# Reading a minibinder interface on succinate dehydrogenase assembly factor 2

The surface covered by the binder is a small hydrophobic patch of proline and leucines, bordered by acidic side chains from helices and neighboring loops. It belongs to succinate dehydrogenase assembly factor 2 from Moraxella, possibly shown here as a single domain.

Target sequence: MSKEPTLHQRRIIYQARRGLKELDYYIDPYVKEHYLLADDDEQSAFERLLGYEDPDLLLFFLGQDSPDDEKVAHLIQKIKTLKYA

Starting 92-residue minibinder: SLPPAARRFMALLNELRKQKGMEGYERFVDARPDRALELARRVVEAYRGKMTPDTLSVFEETRRAVEGGASSRDLFLLIHKLGRRLEKALAQ

Modelled complex:
């Protein structure tokens, strides 16, 4: 079953690009291959993830801090497992 | 209501957060590593009763990194992390 993004989801995909190579390394594969296939709860968590500032996100992906949002924290771990260079 | 050191530390954090990209963060820190630590130290001393063990641990980690000549990237991340802890402590 193919999934066509809604207007909202297209805006989220556009906004997901941070322009910081270290963050885009983690986020771009998720947006490209996983976001539209995720359930509503995970998609909502991803939107909240994008609300963090770049330095906070970098700390989260490096495992040097954790968000107080449990679902965002779980999503961070999922995204980390999707990309090993 | 905040003492001068706390106001200056928060202003320093706000300027750090305005930098663009990793090079911006690193250049900002390179100009100010001992200043950020000194301001943070004054905040910790002035508000010792509000400091959690986690906040003090992050402060000590940051102090050791500055004194040990850690990279600009590592110092930026530690200063930002410490700033979040101090903001939370001061908001209580």
């Amino acid at each position: 079953m193919s999934k066509e993004p809604t207007l909202h989801q297209r805006r989220i995909i556009y906004q997901a690009r941070r322009g910081l190579k270290e963050l885009d390394y983690y986020i771009d594969p998720y947006v490209k291959e996983h976001y539209l296939l995720a359930d509503d709860d995970e998609q909502s968590a991803f939107e909240r993830l994008l609300g963090y500032e770049d330095p906070d996100l970098l700390l989260f992906f490096l495992g040097q801090d954790s968000p107080d949002d449990e679902k965002v924290a779980h999503l961070i771990q999922k995204i980390k497992t999707l990309k090993y260079a | 209501s905040l003492p001068p050191a706390a106001r200056r530390f928060m202003a320093l954090l706000n300027e750090l957060r305005k930098q663009k990209g990793m090079e911006g963060y690193e250049r900002f820190v390179d100009a100010r590593p001992d200043r950020a630590l000194e301001l943070a130290r004054r905040v910790v001393e002035a508000y010792r009763g509000k400091m959690t063990p986690d906040t003090l641990s992050v402060f000590e980690e940051t102090r050791r990194a500055v004194e040990g000549g850690a990279s600009s990237r590592d110092l930026f991340l530690l200063i930002h992390k410490l700033g979040r802890r101090l903001e939370k402590a001061l908001a209580q």

All structures here are models, and every effect on binding is a prediction drawn from them, not a measurement.

The binder meets the target mainly through helix 5, with help from helix 2. Each variant is compared with the parent, the best design so far. Residues are the binder's unless marked as the target's.

## p.Arg17Ala and p.Arg85Ile

Arg17, in helix 1, only grazes target Glu53, while Arg85, in helix 5, forms a salt bridge with target Asp65. The calculation strongly disfavors this variant and finds no reliable binding pose. Isoleucine cannot pair with a carboxylate, a plausible cost, though the two changes are not separated.

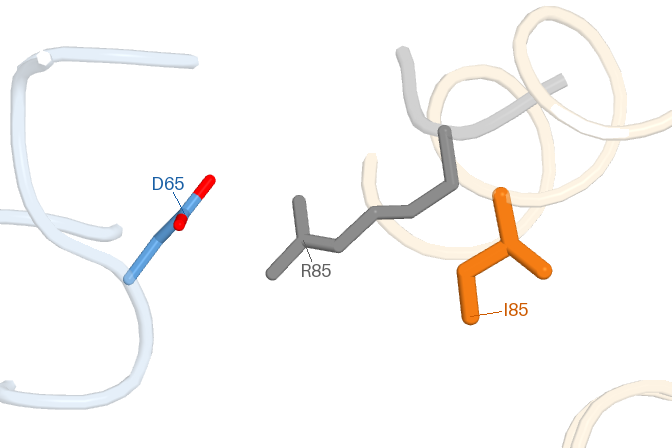
The p.Arg85Ile change beside target Asp65, with the old side chain gray, the new one orange and target residues blue. The close-ups each come from a single predicted structure, whose polar contacts are dashed; the text goes by what most predictions agree on, which may be fewer bonds.

## p.Arg8Glu, p.Asn14Glu and p.Lys88Phe

Arg8 and Asn14 in helix 1 and Lys88 in helix 5 make no lasting contact with the target. The variant is favored by the calculation and becomes the parent. The new residues also stay clear, but Phe76 now packs against target Leu58, and Lys81 against target Leu59. Any benefit appears indirect and cannot be assigned to one change.

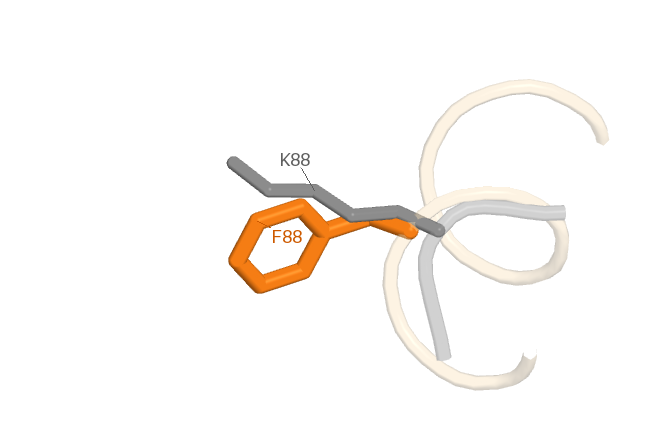
The p.Lys88Phe change, with no target residue near enough to draw.

## p.Arg17Leu, p.Arg73Leu and p.Phe76Ile

Arg17 brushes target Glu53. In helix 5, Arg73 now lightly touches target Glu22 and Leu62, and Phe76 rests on target Pro55 and Leu58. This combination is heavily disfavored, with no dependable pose. Short, branched isoleucine may fail to cover the surface that the ring does, but the lost arginines could also matter.

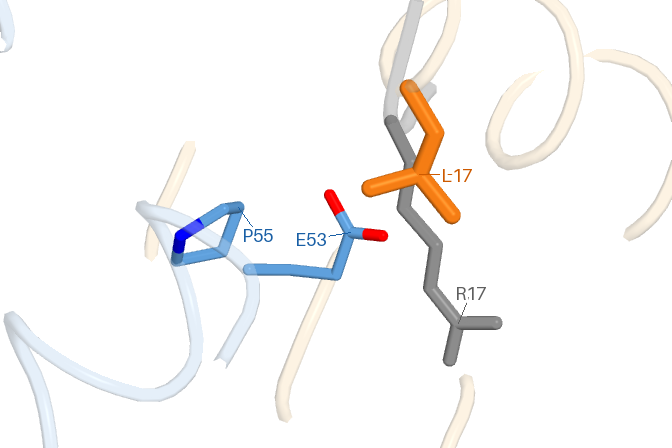
The p.Arg17Leu change near target Glu53 and Pro55.

## p.Arg73Thr and p.Phe88Lys

Arg73 has only its marginal contact with target Glu22 and Leu62, and Phe88, which reverts to lysine, has no steady partner. The calculation favors the pair, making this the new parent. Neither new residue engages the target. Leu77 gains target Pro55 while Phe76 loses target Leu58. The contacts do not explain the gain, but arginine looks dispensable at position 73.

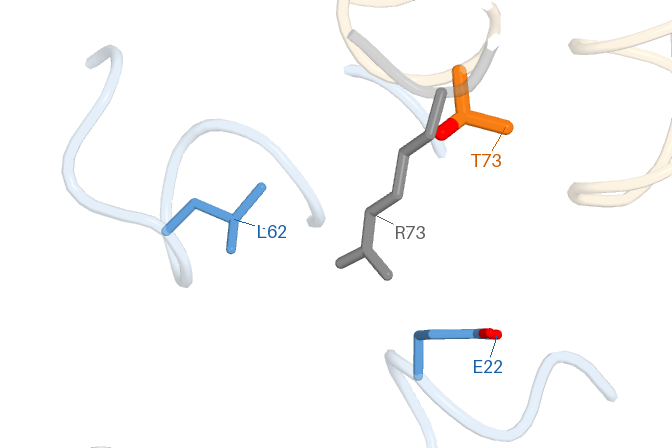
The p.Arg73Thr change near target Glu22 and Leu62.

## p.Arg17Gly, p.His80Gln and p.Arg84Lys

Arg17 lies at the fringe, by target Glu53. In helix 5, His80 packs on target Pro55 and Asp56 and hydrogen-bonds to that aspartate, with which Arg84 forms a salt bridge. The result is strongly disfavored, and no pose is trustworthy. Both partners of the aspartate change at once, and glycine may also loosen helix 1.

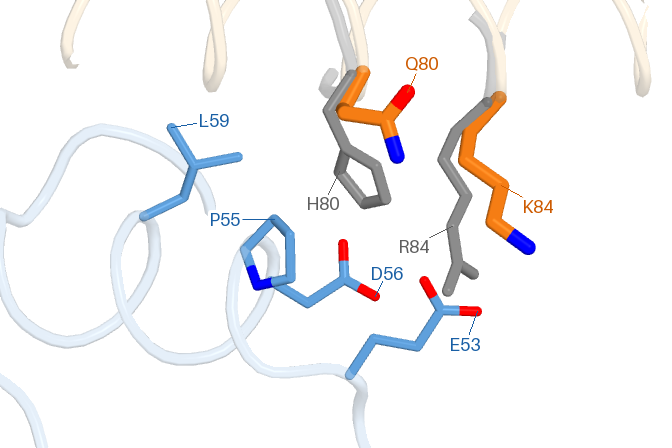
The p.His80Gln and p.Arg84Lys changes laid onto the parent's pose, near target Glu53, Pro55, Asp56 and Leu59.

## p.Met22Arg and p.His80Tyr

Met22, in helix 2, lies against target Glu22 and Leu58, while His80 contacts target Pro55 and Asp56. The calculation disfavors this variant. Arg22 forms a salt bridge with target Glu22, and Tyr80 keeps the histidine's contacts and adds target Leu59. However, Arg22 lacks methionine's packing, and Leu77 loses target Pro55 and Leu58. The lost hydrophobic contact may outweigh the additions.

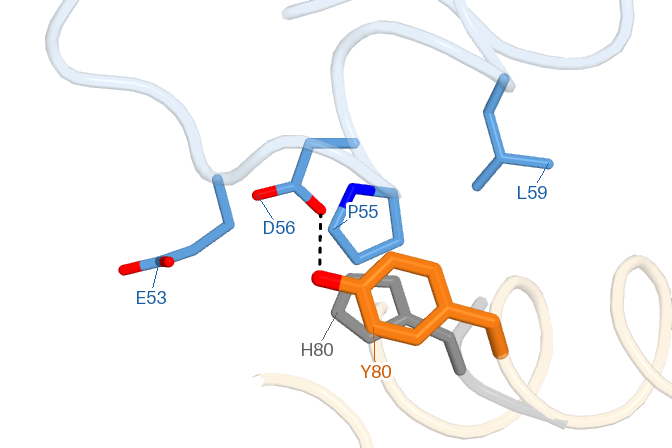
The p.His80Tyr change among target Glu53, Pro55, Asp56 and Leu59.

## p.Met22Tyr and p.Ala36Tyr

Met22 packs against target Glu22 and Leu58, whereas Ala36, in helix 3, has no steady partner on the target. The two tyrosines are disfavored together. Tyr22 packs on target Leu20 and Glu22 and hydrogen-bonds to the latter, but misses target Leu58, which flexible methionine may reach more easily. Tyr36 stays off the interface, though it could affect the fold.

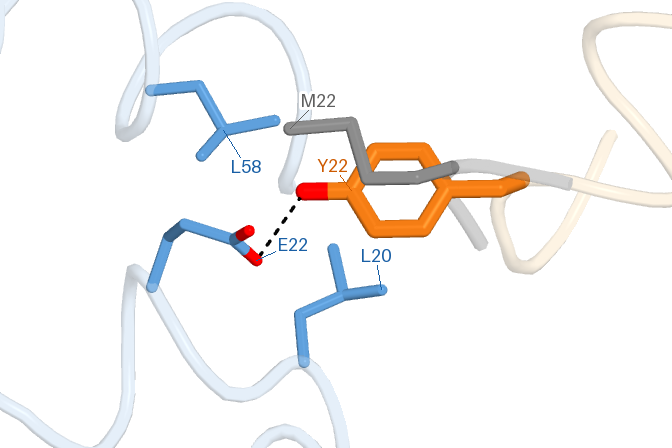
The p.Met22Tyr change near target Leu20, Glu22 and Leu58.

## p.Phe76Gln, p.Arg84Gln and p.Arg85Met

Phe76 covers target Pro55, and Arg84 and Arg85 pair with target Asp56 and Asp65, respectively. The variant is disfavored by a wide margin and has no credible pose. An aromatic contact and two positive charges disappear together, so both packing and electrostatics probably suffer.

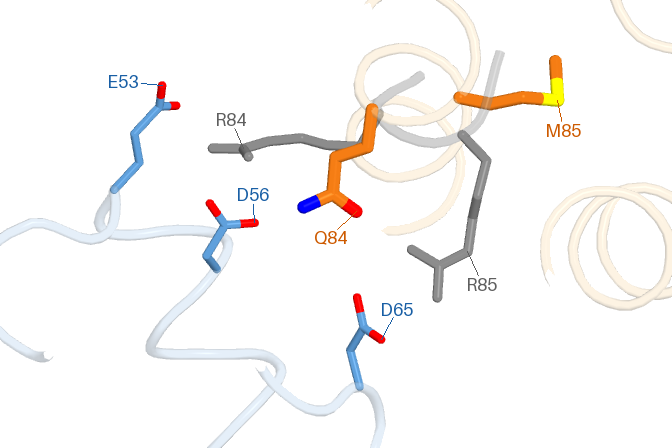
The p.Arg84Gln and p.Arg85Met changes laid onto the parent's pose, near target Glu53, Asp56 and Asp65.

## p.Leu77Lys and p.Lys81Arg

Leu77, in helix 5, sits on target Pro55, Leu58 and Leu59. One turn along, Lys81 packs against target Leu59 and Asp65 and hydrogen-bonds to the backbone of target Gln64. The calculation strongly disfavors the pair, leaving the pose unresolved. Burying a charge on the hydrophobic patch is likely costly, and arginine's broader tip may not reproduce lysine's backbone contact.

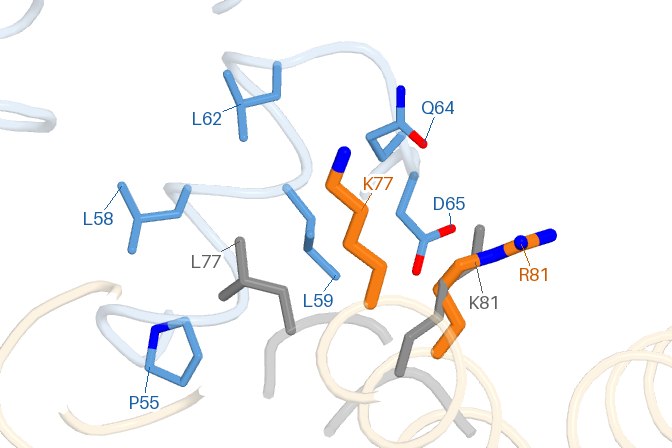
The p.Leu77Lys and p.Lys81Arg changes near target Pro55, Leu58, Leu59, Gln64 and Asp65.

## p.Arg17Leu, p.Tyr25Asn and p.Leu77Glu

Arg17 skims target Glu53. Tyr25, in helix 2, packs on target Pro55, as does Leu77, which also touches target Leu58 and Leu59. These changes are sharply disfavored, and no convincing pose emerges. The proline probably loses cover from two directions, while glutamate brings negative charge to a nonpolar patch already ringed by acids.

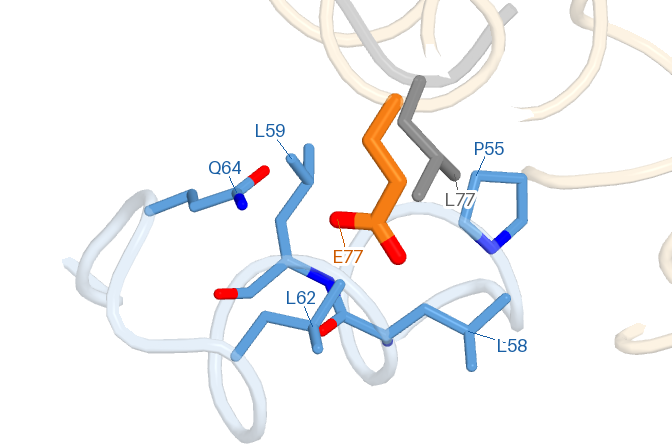
The p.Leu77Glu change laid onto the parent's pose, near target Pro55, Leu58 and Leu59.

## p.Met22Ala and p.Arg85His

Met22 contacts target Glu22 and Leu58, and Arg85 pairs with target Asp65. The calculation heavily disfavors the variant and cannot place it reliably. Alanine is probably too small to fill methionine's space, and histidine, shorter than arginine and mostly neutral, is a poor substitute in a salt bridge.

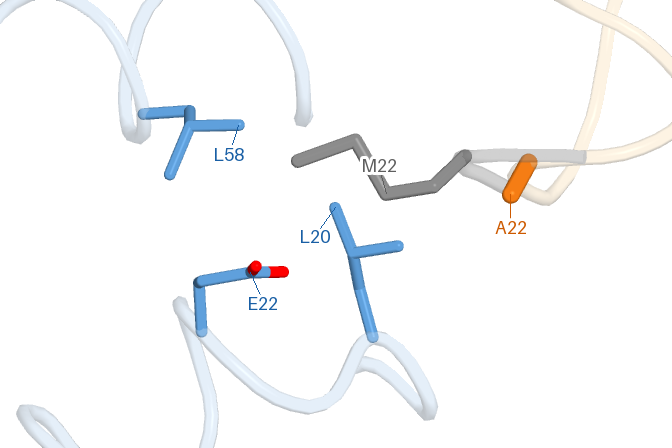
The p.Met22Ala change near target Leu20, Glu22 and Leu58.

## p.Met22Leu, p.Lys81Arg and p.Arg84Leu

Met22 touches target Glu22 and Leu58, Lys81 reaches target Leu59, Gln64 and Asp65, and Arg84 pairs with target Asp56. This set is strongly disfavored, with no settled pose. Losing the salt bridge is a natural suspect, although the two conservative changes also alter side-chain shape at the interface.

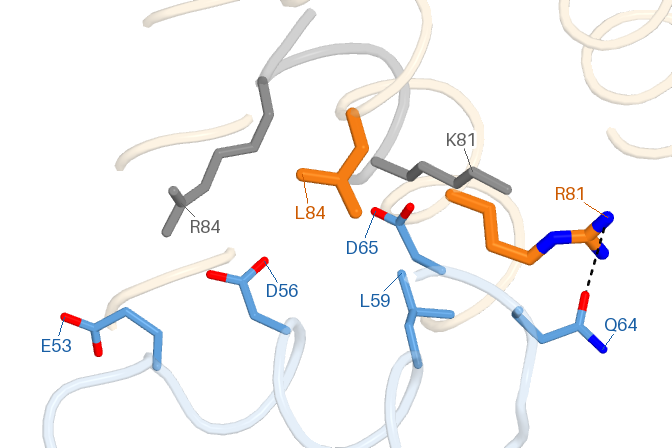
The p.Lys81Arg and p.Arg84Leu changes near target Asp56, Leu59, Gln64 and Asp65.

## p.Met22Gln and p.His80Phe

Met22 rests against target Glu22 and Leu58, and His80 combines packing on target Pro55 with a hydrogen bond to target Asp56. The variant is markedly disfavored by the calculation.

The binder shifts. Gln22 packs on target Leu20 and Lys21 and forms hydrogen bonds with the backbone at target Gly19 and Lys21. Phe80 packs on target Pro55 and Leu58, but its ring cannot hydrogen-bond to target Asp56, which pairs with Arg17 in this pose. Phe76 and Leu77 lose target Pro55, and Leu77 also loses target Leu59. The new contacts apparently do not repay the disrupted central packing.

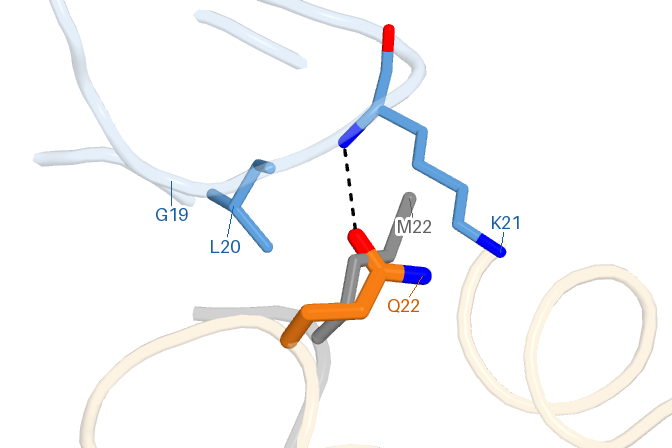
The p.Met22Gln change near target Gly19, Leu20 and Lys21, with the parent laid onto the new pose.

## p.Met22Asn and p.Leu77Ile

Both old residues touch target Leu58. Met22 also meets target Glu22, and Leu77 target Pro55 and Leu59. The calculation disfavors this pair by a large margin.

Asn22 packs on target Leu20 and Lys21, hydrogen-bonding to the latter's backbone and to target Glu22, which also bonds with Thr73. Ile77 keeps both leucines but loses the proline. Across the site, Lys81 loses its bond to target Gln64, and Arg85 its bridge to target Asp65. Gains at one edge seem to come at the expense of the other.

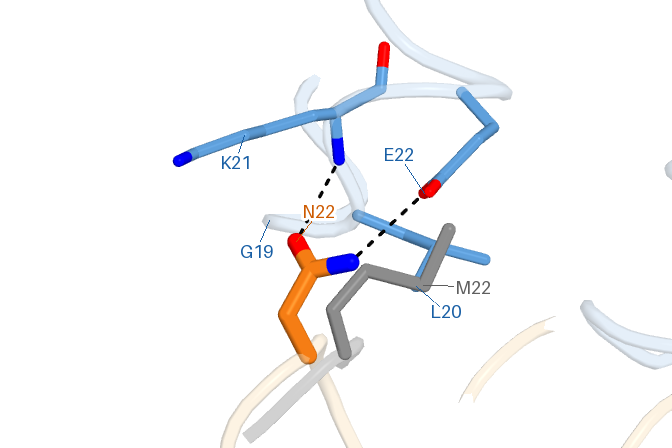
The p.Met22Asn change near target Gly19, Leu20, Lys21 and Glu22, with the parent laid onto the new pose.

## p.Phe76Trp, p.Lys81Glu and p.Arg85Glu

Phe76 lies on target Pro55, while Lys81 and Arg85 engage the target loop carrying Gln64 and Asp65. The combination is strongly disfavored and yields no reliable pose. Two glutamates facing an aspartate would be expected to repel it, which obscures whether the larger tryptophan ring could fit.

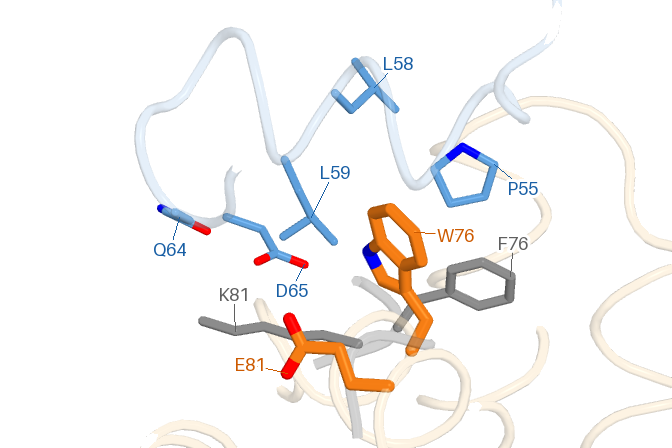
The p.Lys81Glu and p.Phe76Trp changes laid onto the parent's pose, near target Pro55, Leu58, Leu59, Gln64 and Asp65.

## p.Pro3Asp

Pro3 sits in the loop before helix 1, without steady target contact. This change is favored by the calculation and is carried into the parent. Asp3 also stays off the target. Phe76 regains target Leu58, while Leu77 loses target Pro55 and Leu58. Aspartate often stabilizes the start of a helix and may do so here, but the contacts offer no clear explanation.

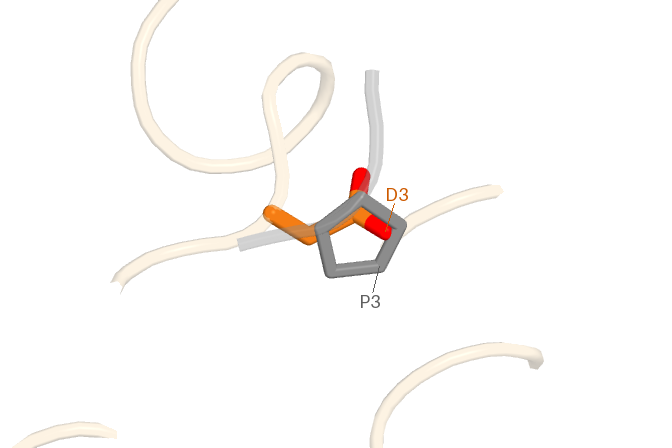
The p.Pro3Asp change, with no target residue within drawing range.

## p.Arg85Glu

Arg85 forms the salt bridge with target Asp65. On its own, the charge reversal is heavily disfavored, and no dependable pose remains. Attraction presumably turns into repulsion. This isolated result agrees with the earlier variants that removed Arg85, although it does not show how much a neutral replacement alone would cost.

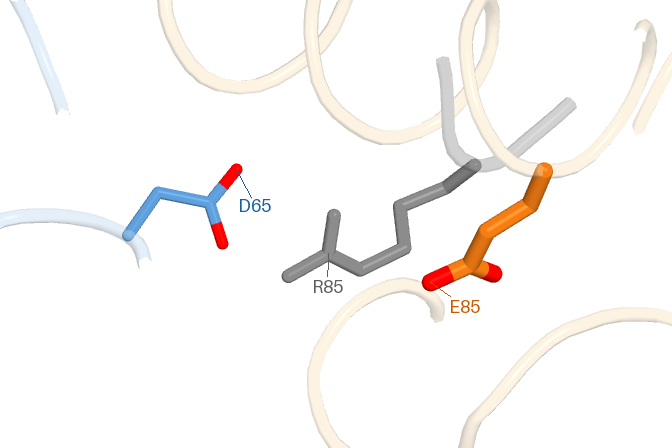
The p.Arg85Glu change beside target Asp65.

## p.Pro4Glu and p.His80Arg

Pro4, in helix 1, has no regular target contact, while His80 packs on target Pro55 and Asp56 and hydrogen-bonds to the latter. The calculation neither favors nor disfavors the variant appreciably, so the parent stays.

Glu4 remains off the interface. Arg80 packs on target Pro55 and Leu59 and forms a salt bridge with target Asp56, but Arg84 loses its bridges to target Glu53 and Asp56. With some packing also redistributed, one arginine seems to take over from another for no net gain.

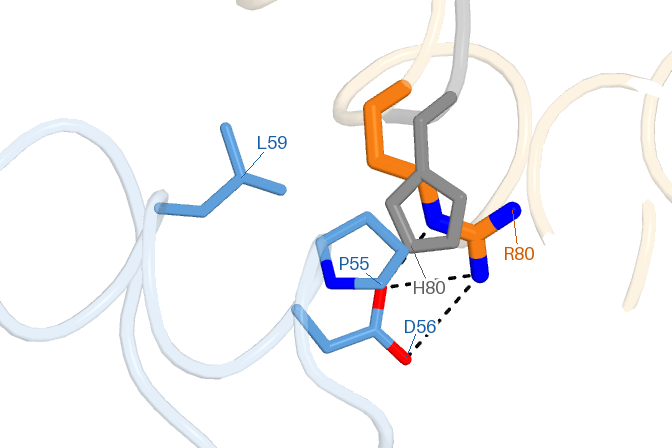
The p.His80Arg change near target Pro55, Asp56 and Leu59.

## p.Arg84Met and p.Arg85Glu

In the current parent, Arg84 bridges target Glu53 and Asp56, and Arg85 pairs with target Asp65. The calculation strongly disfavors the variant, giving no credible pose. Neither replacement can form those salt bridges. Since p.Arg85Glu alone already has this outcome, the cost of methionine is unknown.

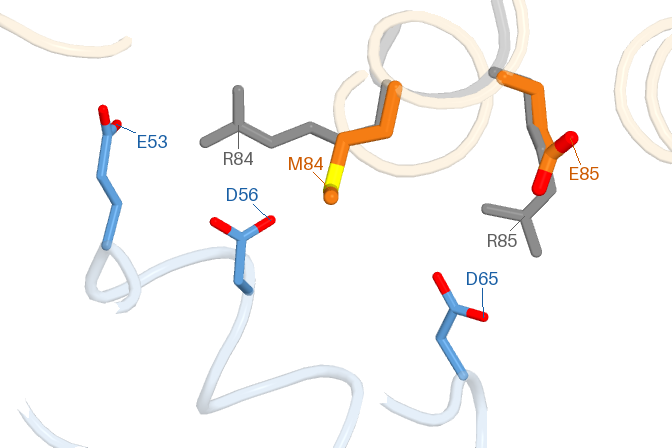
The p.Arg84Met and p.Arg85Glu changes laid onto the parent's pose, near target Glu53, Asp56 and Asp65.

## The resulting design and its interface

The best design overall is the parent obtained with p.Pro3Asp, which also carries p.Arg8Glu, p.Asn14Glu and p.Arg73Thr.

Final sequence: SLDPAAREFMALLEELRKQKGMEGYERFVDARPDRALELARRVVEAYRGKMTPDTLSVFEETRRAVEGGASSTDLFLLIHKLGRRLEKALAQ

The calculation greatly favors it over the starting design and models its interface with confidence. None of its four changed residues steadily touches the target, so the predicted gain seems indirect.

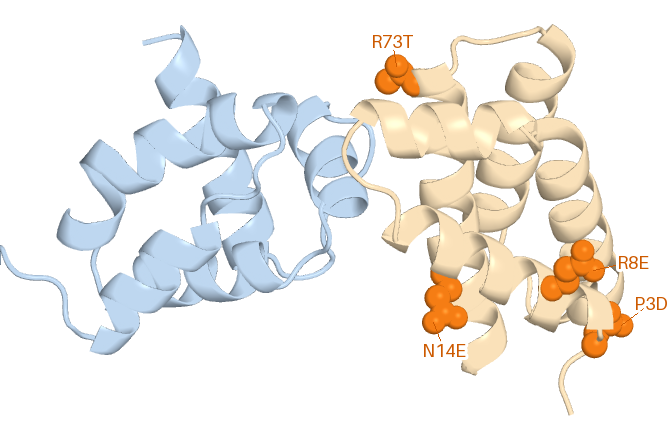
The final complex, with the target pale blue, the binder pale orange and the side chains that differ from the start as orange spheres.

The predictions favor hydrophobic cover for the center of the site: flexible Met22 on target Glu22 and Leu58, aromatic Tyr25 and Phe76 on target Pro55, and Leu77 on target Leu59. Position 80 appears to suit a side chain that both packs on that proline and donates a hydrogen bond to target Asp56. Histidine does this and arginine appears comparable, though the tyrosine variant shows that these contacts alone are no guarantee.

At the acidic rim, the predictions favor long, positive side chains: Lys81 at target Gln64 and Asp65, Arg84 at target Glu53 and Asp56, and Arg85 at target Asp65. Most of these preferences rest on combined changes, with the case against glutamate at position 85 the firmest. The calculations argue against placing acids opposite this rim, putting charge at position 77, and trading central packing for extra polar contacts at the edge.